The target is the BclA C-terminal domain-containing protein from Bacillota. BclA is best known as a collagen-like protein on the surface of *Bacillus anthracis* spores.

Target sequence: MYNLTAQTVAIGANVLFSDNGVMSGTITHILGSDTIVLGSAGDYAVWFNVAGTEPNQFALFQNGVLVDGSIYGSGAGTQPNPGMVIITADADDALTVKNHSSTAAVGLASVIGGTEANSNASILIERIDS

The site is mostly β-strand. Its middle is greasy and aromatic, with target W47, M84 and I86. To one side lie the target prolines P80 and P82 with Y72, and towards another edge sit the acids D43 and E126.

The binder is a 73-residue minibinder made of helices. Helix 1 and helix 2 supply most of the contacts, and helix 3 adds to the edge. In the starting design, binder F3, M4 and L7 lie against target P82, R12 forms a salt bridge with target E126, and M36 covers target Y72, G83 and M84.

Starting design: DNFMQYLQREQRKLLRFLKSLGFSVQEIKGFFQDLMNSIQQEMEQEAAESEADMKRIVRERLAETMERARAAQ

In silico complex, binder last:
Amino acid sequence: MYNLTAQTVAIGANVLFSDNGVMSGTITHILGSDTIVLGSAGDYAVWFNVAGTEPNQFALFQNGVLVDGSIYGSGAGTQPNPGMVIITADADDALTVKNHSSTAAVGLASVIGGTEANSNASILIERIDS
Amino acid sequence: DNFMQYLQREQRKLLRFLKSLGFSVQEIKGFFQDLMNSIQQEMEQEAAESEADMKRIVRERLAETMERARAAQ
């Protein structure tokens, strides 16, 4: 999943993902929504990135609960803020990427440094226990 | 290849490497947490802004993680 649209993510708000990309297994997401559903129980590697316009801290939440060790920060805007965690999920667990601990709302810009819409947030999920 | 694609590709290699050494999922989780903490810390210390600097940091921290994994086996 990735986001190509402009958005402002308030403190405590979730990132919205405009596009799915390649979907595999039982992982589902509704275009434009914040929630990714893991249909199968298992162990998952989760990569996420937020290229916000301000310094920021984003984290992964699983069923509305902060995933330990998932808070990743960037001290400058307009650069990648990559995170990676490995989680154990039950069937139908829900993942969100949240502006959990930034000092302010964070902008996601649709066009930076070029002429095309850019990915300003992304999440990639791979099941690893199969 | 943007930085996120690079990071994911290189970390997938590490994942396969750790599996080949026989580590459990819980142990692999620990290696990745330490790796990501070290990457984040180094990026902040260097105030890394260029893609080349960020890729270099990832490469160096990955090499160290692989070395520690071999030693812990």

The structures are computer models, and every verdict on binding is a prediction drawn from a modeled interface, not a measurement. Each step alters the parent sequence, meaning the best design so far; the starting design is the first parent.

## Step 1: Q8E

Q: Binder Q8, on helix 1, packs against target W47 and L124. What happens if this neutral side chain becomes an acid of similar size?

A: Computed binding goes down, and the parent sequence stays as it was. E8 gains an H-bond to target S122 and keeps L124, but loses W47. Losing that aromatic contact may outweigh the new polar one.

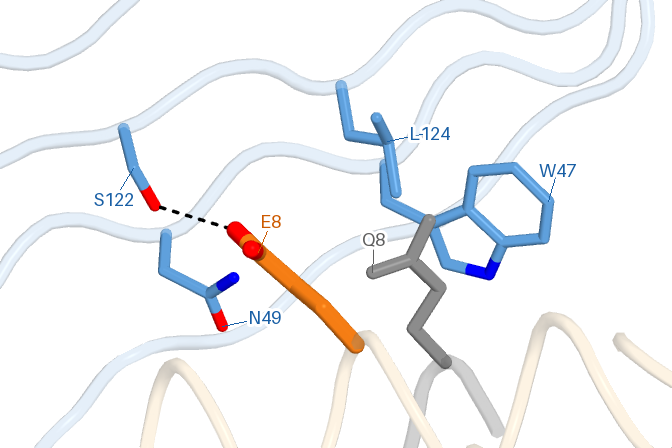
Q8E at the interface, with the old side chain in gray, the new one in orange and target W47, N49, S122 and L124 in blue. Each close-up shows one of several predicted models, with close polar atoms joined by dashes; some don't hold up in repeat predictions, and the text doesn't count them.

## Step 2: V25N, K29L, F32L, A48L

Q: Three changes fall on helix 2, where V25 touches target D43, K29 touches I86, and F32 covers M84 and I86. The fourth is in a loop, where A48 only grazes target Q79. Can all four be replaced together?

A: The variant is a far poorer predicted binder, so none of the changes is kept. The model gives no reliable placement for the new side chains, so contacts cannot explain the drop. With four changes at once, no single one can be blamed.

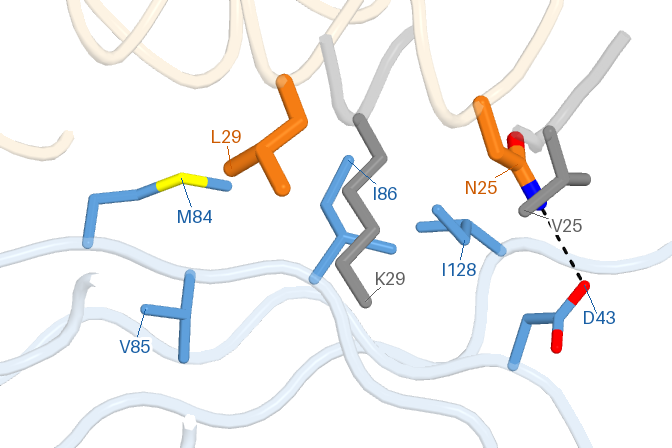
V25N and K29L beside target D43, M84, V85, I86 and I128.

## Step 3: L7F, Q40H

Q: L7 on helix 1 rests on target P82, and Q40 on helix 2 rests on target Y72. What do two ring-bearing side chains do here?

A: The pair is a better predicted binder and becomes the parent sequence. F7 keeps P82 and adds target W47. H40 packs on Y72 and P82, and its side chain H-bonds to the backbone of target G73 and P82. Larger aromatic surface is a likely contributor, though the two changes share the credit.

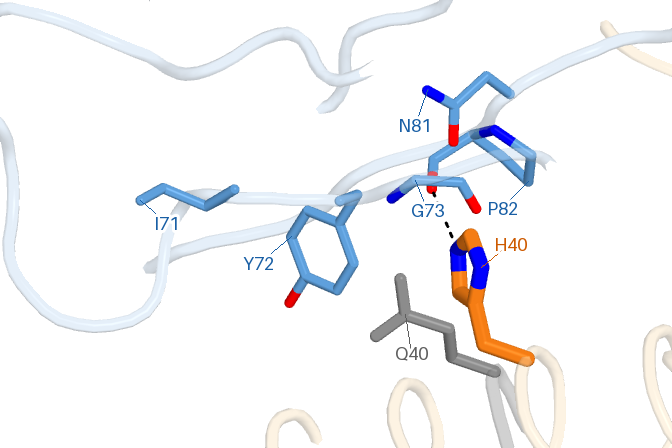
Q40H beside target I71, Y72, G73, N81 and P82.

## Step 4: M54L

Q: On helix 3, M54 packs on target Q79 and P80. Does a branched side chain of similar greasiness serve as well?

A: Predicted binding is essentially unchanged, and the parent sequence keeps M54. L54 holds P80 but lets go of Q79, while nearby binder residues M43 and A48 pick up Q79. One greasy residue replacing another probably explains the small effect.

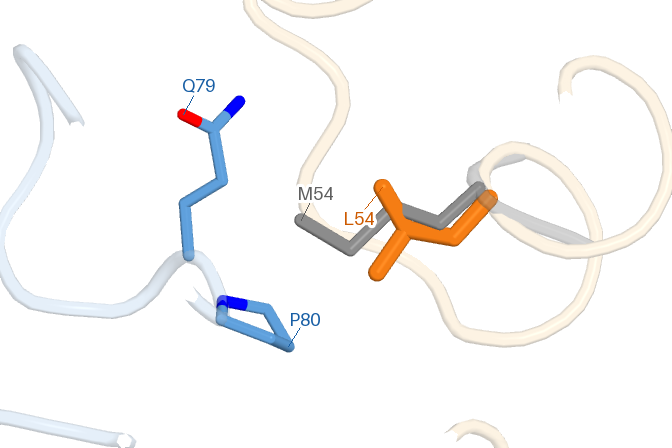
M54L beside target Q79 and P80.

## Step 5: Q8E

Q: This change has been seen before, but the parent now carries F7 and H40. Q8 currently H-bonds to target S122 and packs on L124, without touching W47. Does the acid fare differently?

A: This time the change is expected to give a stronger binder, and E8 joins the parent sequence. E8 makes the same contacts as Q8 did, so position 8 itself does not explain the gain. Binder M4 does pick up target V50, A51 and N120, which may help. The lesson is that a change is judged together with its neighbors.

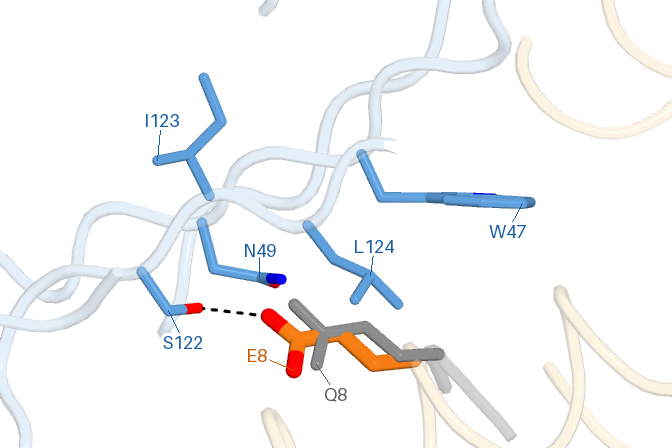
Q8E beside target W47, N49, S122, I123 and L124.

## Step 6: F32V

Q: F32, on helix 2, packs on target W47 and M84. Can a much smaller greasy side chain fill its place?

A: Not in this parent: predicted binding is reduced, and F32 stays. V32 still meets M84 but no longer reaches W47, and M4 loses its contacts with target V50, A51 and N120. Valine's smaller size probably leaves the surface less well covered with the present neighbors.

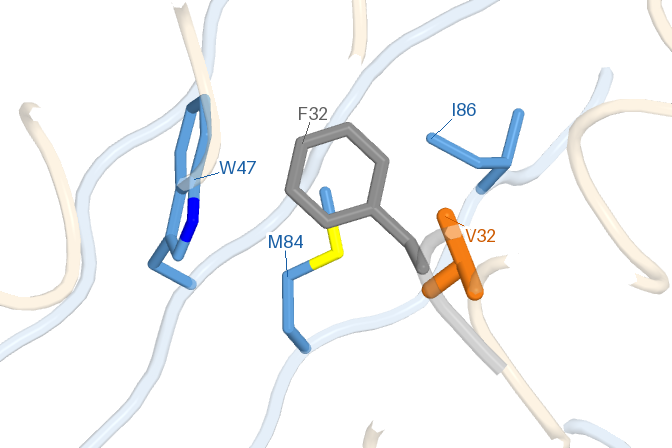
F32V beside target W47, M84 and I86.

## Step 7: Q11I, V25Y

Q: Q11 packs on target W47 from helix 1, and V25 packs on target D43 from helix 2. Would a greasier residue at 11 and a large aromatic at 25 add useful contact?

A: They add contact, yet computed binding goes down by a large margin, and the parent sequence is kept. I11 touches W47 and M84. Y25 touches D43, I128 and D129 and H-bonds to the backbone of I128. M4 again loses V50, A51 and N120, but the contacts as a whole do not explain so steep a fall.

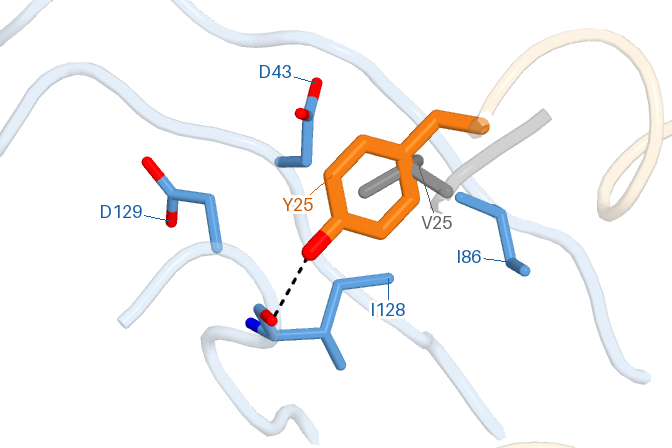
V25Y beside target D43, I86, I128 and D129.

## Step 8: F7H, V25H, K29L, M36F

Q: Here F7 covers target W47, N49 and P82, V25 meets D43, K29 meets I86, and M36 spans Y72, P82, G83 and M84. What follows from changing all four?

A: This is a far poorer predicted binder, and nothing carries forward. The new side chains have no trustworthy placement, so there are no contacts to interpret. Histidine is more polar than the phenylalanine it replaces at 7, which may hurt, but the changes cannot be separated.

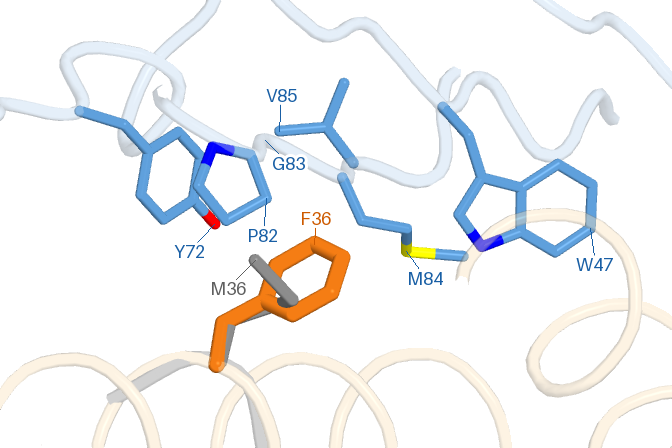
M36F, laid onto the earlier design's pose, beside target W47, Y72, P82, G83, M84 and V85.

## Step 9: I28M

Q: I28 on helix 2 packs on target I86. Is a longer, more flexible greasy side chain an equal substitute?

A: It is expected to be a weaker binder, so I28 remains. M28 makes only marginal contact with target I86 and I128. Elsewhere, E8 gains W47 and F32 gains I86, while M4 loses V50, A51 and N120. A floppier side chain may simply settle less firmly here.

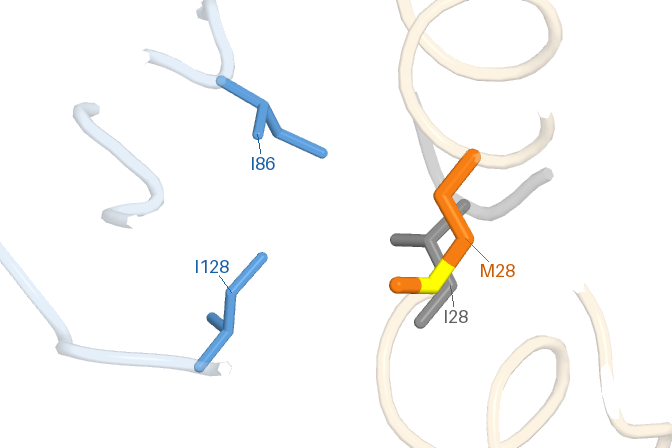
I28M beside target I86 and I128.

## Step 10: F3E

Q: Near the start of helix 1, F3 lies against target P80 and P82. Does an acid work in that spot?

A: Computed binding falls a long way, and F3 is retained. E3 still touches P80 but loses P82. A charged side chain is probably a poor exchange for an aromatic ring beside two prolines.

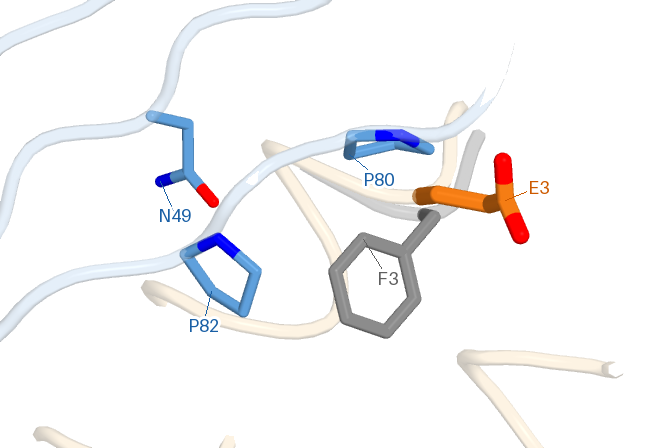
F3E beside target N49, P80 and P82.

## Step 11: E8R, Q11K, L15Q, I28V

Q: E8 H-bonds to target S122 and packs on L124, Q11 packs on W47, L15 packs on W47 and E126, and I28 packs on I86. Can this stretch take two basic residues, a polar one and a smaller greasy one?

A: Predicted binding is reduced sharply, and the parent sequence is unaltered. None of the four new side chains is placed reliably. Trading greasy L15 for a polar residue may be part of the trouble, but the result belongs to the whole set.

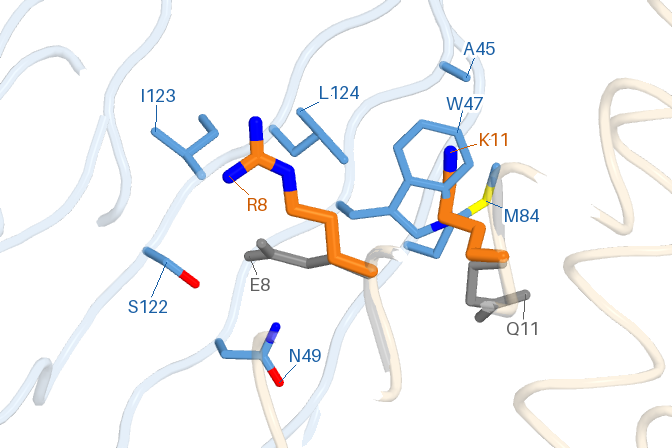
E8R and Q11K, laid onto the earlier design's pose, beside target A45, W47, N49, M84, S122, I123 and L124.

## Step 12: F32H, E49Q

Q: F32 packs on target W47 and M84, while E49, in a loop, only brushes target Q79. What do a histidine at 32 and a neutral side chain at 49 do?

A: The pair makes a much poorer predicted binder, and neither change is kept. H32 packs on M84 and I86 but misses W47, and Q49 just grazes A76 and Q79. Histidine's polarity may suit this greasy patch badly, although E49Q cannot be ruled out as a cause.

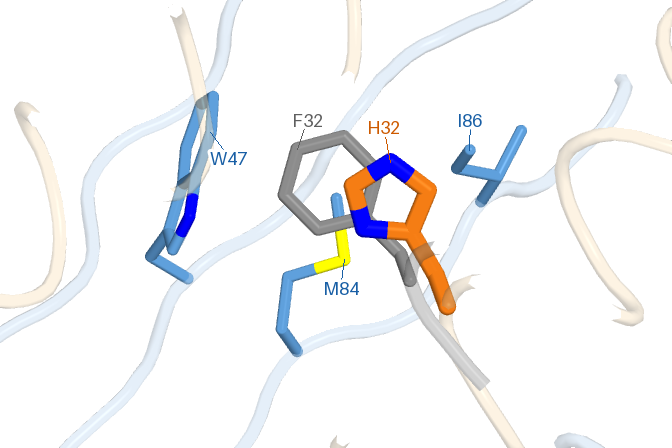
F32H beside target W47, M84 and I86.

## Step 13: Q11T, F32V, E49S, M54L

Q: Two of these changes are familiar from single trials. Q11 packs on target W47, F32 on W47 and M84, and M54 on Q79 and P80, while E49 grazes Q79. How do the four behave together?

A: Together they give a better predicted binder, and all four enter the parent sequence. T11 H-bonds to W47 and packs on M84, V32 covers M84 and I86, L54 keeps P80, and S49 still only grazes Q79. F7 also gains M84, and E8 gains W47. F32V alone lowered the prediction in this same parent, so the benefit probably depends on its partners. Which partner matters most is not resolved.

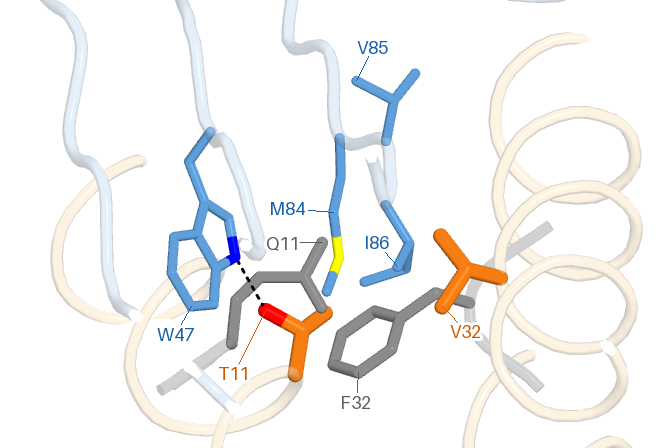
F32V and Q11T beside target W47, M84, V85 and I86.

## Step 14: E8Y, L15M, V25T, V32I

Q: E8 now packs on target W47 and L124, L15 on W47 and M84, V25 on D43, and V32 on M84 and I86. Do somewhat different shapes improve the fit?

A: No, computed binding goes down, and the parent sequence holds. Y8 keeps both of its contacts, M15 spreads over A45, W47, M84 and I128, and T25 adds an H-bond to D43. I32, however, loses I86, and F7 loses M84. Those losses may matter more than the gains, but the four effects are mixed.

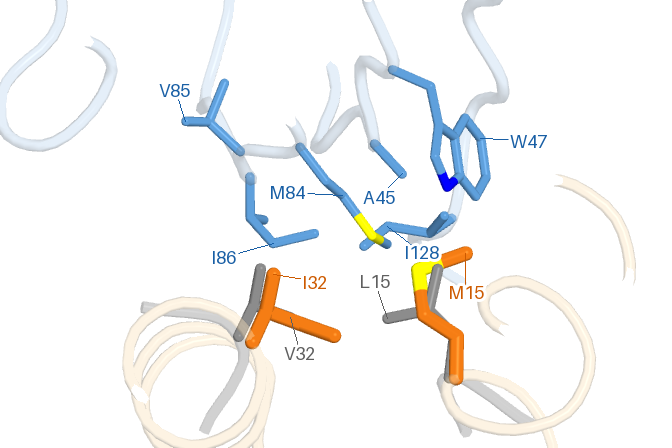
L15M and V32I beside target A45, W47, M84, V85, I86 and I128.

## Step 15: F7L, E8Q, T11Q, V32F

Q: Each of these changes restores a residue from the starting design. F7 covers target W47, P82 and M84, E8 covers W47 and L124, T11 H-bonds to W47 and packs on M84, and V32 packs on M84 and I86. Does going back cost anything?

A: It does: the reverted version is a poorer predicted binder, and the parent sequence stands. Q8 and F32 keep their predecessors' contacts, and Q11 still H-bonds to W47 but leaves M84. L7 retains only W47. The smaller, non-aromatic leucine may account for part of the drop.

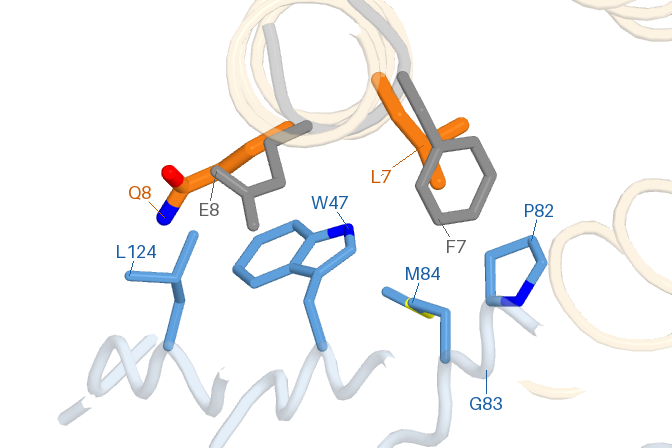
F7L and E8Q beside target W47, P82, G83, M84 and L124.

## Step 16: M4T, V25Y, M36H, S49N

Q: M4 packs on target N49 and P82, V25 on D43, and M36 on Y72, G83 and M84, while S49 grazes Q79. Can polar contacts replace greasy ones?

A: Predicted binding is much reduced, and no change is adopted. H36 H-bonds to Y72 and to the backbone of G69 and I71, but gives up G83 and M84. T4 loses P82, and Y25 leaves D43 for I128 and D129. H40 also loses its contacts with P82. Giving up greasy cover for polar contacts is a plausible cause, shared among the changes.

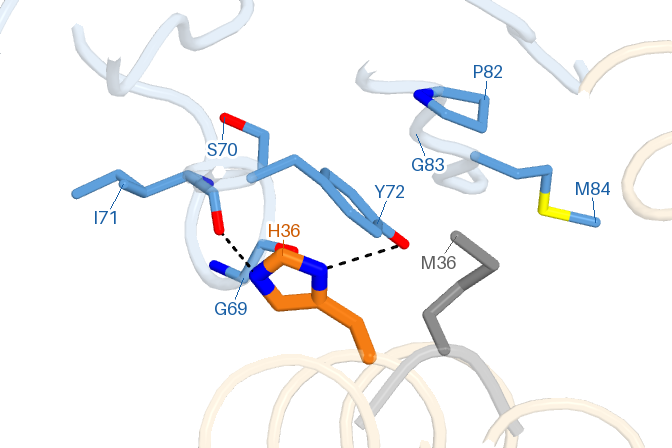
M36H beside target G69, S70, I71, Y72, P82, G83 and M84.

## Step 17: F3L

Q: F3 still spans target P80 and P82. Is a greasy side chain without a ring enough?

A: Leucine makes a poorer predicted binder, so F3 stays. L3 reaches P80 only, and H40 loses its H-bond to the backbone of G73. The missing aromatic ring is the likely reason.

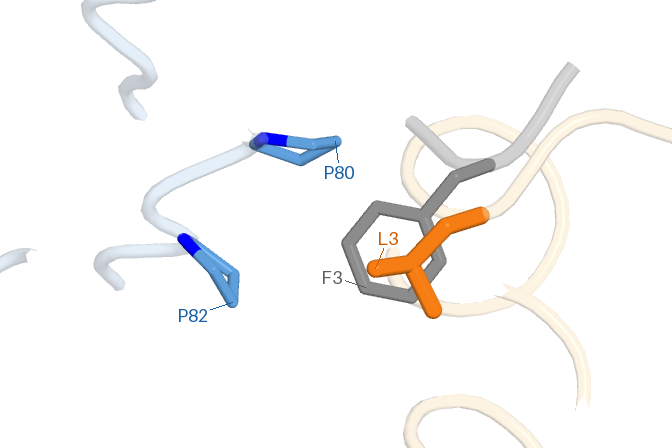
F3L beside target P80 and P82.

## Step 18: F3V

Q: What if the side chain at position 3, resting on the same two prolines, is smaller still?

A: Computed binding goes down again, and the parent sequence is unchanged. V3 makes no lasting contact with the target, probably because it is too short.

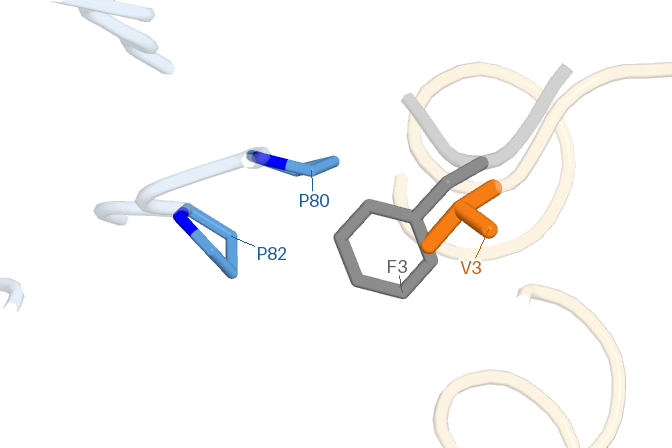
F3V beside target P80 and P82.

## Step 19: M4W, R12S, K29M, M36F

Q: M4 packs on target N49 and P82, R12 forms its salt bridge with E126, K29 packs on I86, and M36 covers Y72, G83 and M84. Does more aromatic surface make up for a lost charge?

A: The variant is expected to be a far weaker binder, and it is set aside. W4 gathers W47, F48, N49 and S122, and F36 adds P82, yet F3 loses P82 and F7 loses both W47 and M84. S12 packs on W47 but cannot form the salt bridge. Losing that charge pair may weigh heavily, though the changes came as a set.

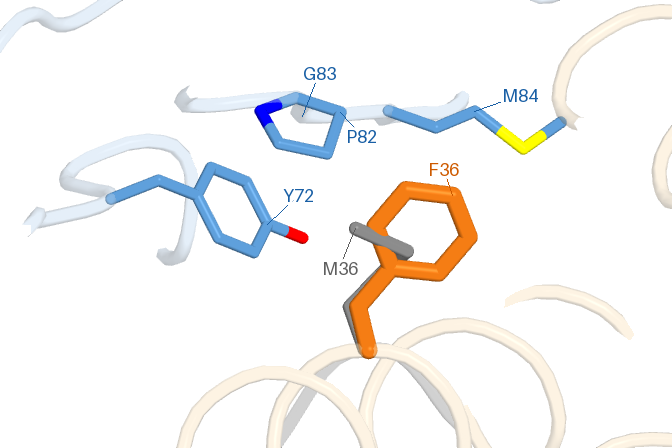
M36F beside target Y72, P82, G83 and M84.

## Where the design ends up

The best design is the parent sequence set at step 13. It carries L7F, Q8E, Q11T, F32V, Q40H, E49S and M54L, and it is a far better predicted binder than the starting design.

Final design: DNFMQYFERETRKLLRFLKSLGFSVQEIKGFVQDLMNSIHQEMEQEAASSEADLKRIVRERLAETMERARAAQ

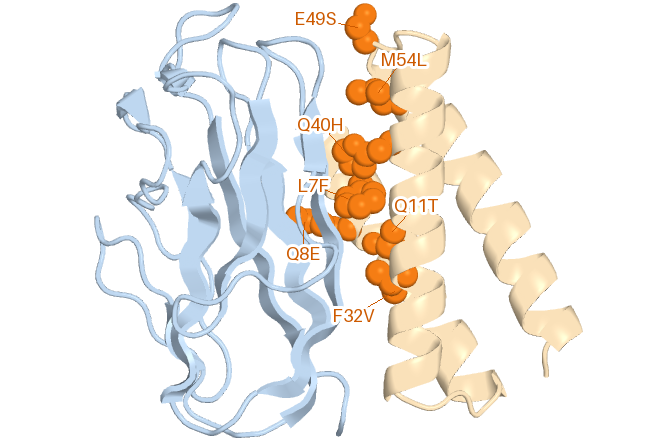
The whole final complex, with the target in pale blue, the binder in pale orange and the side chains that differ from the start as orange spheres.

## What this target wants from a binder

The predictions favor an aromatic ring at position 3, against target P80 and P82. This is the clearest lesson, because E, L and V each lowered the prediction alone. They also favor F7 over W47, P82 and M84, and H40 beside Y72, G73 and P82, though those two arrived together.

Around target W47, M84 and I86, the side chains need to fit as a group. E8 helped or hurt depending on its neighbors, and V32 did well only in company with other changes. T11 belongs to that successful group, but its own share is unknown. I28 is favored over methionine.

M36 suits the greasy stretch by Y72, G83 and M84, and R12 pairs its charge with E126. Replacements at 12, 25, 29 and 36 appeared only in losing sets, so keeping R12, V25, K29 and M36 is the cautious choice, not a proven rule. Position 54 accepts either M or L.

What to avoid is charge or lost bulk at position 3, polar replacements in the greasy center, and counting contacts as if each were a gain. Several variants touched more of the target and were still predicted to bind less well.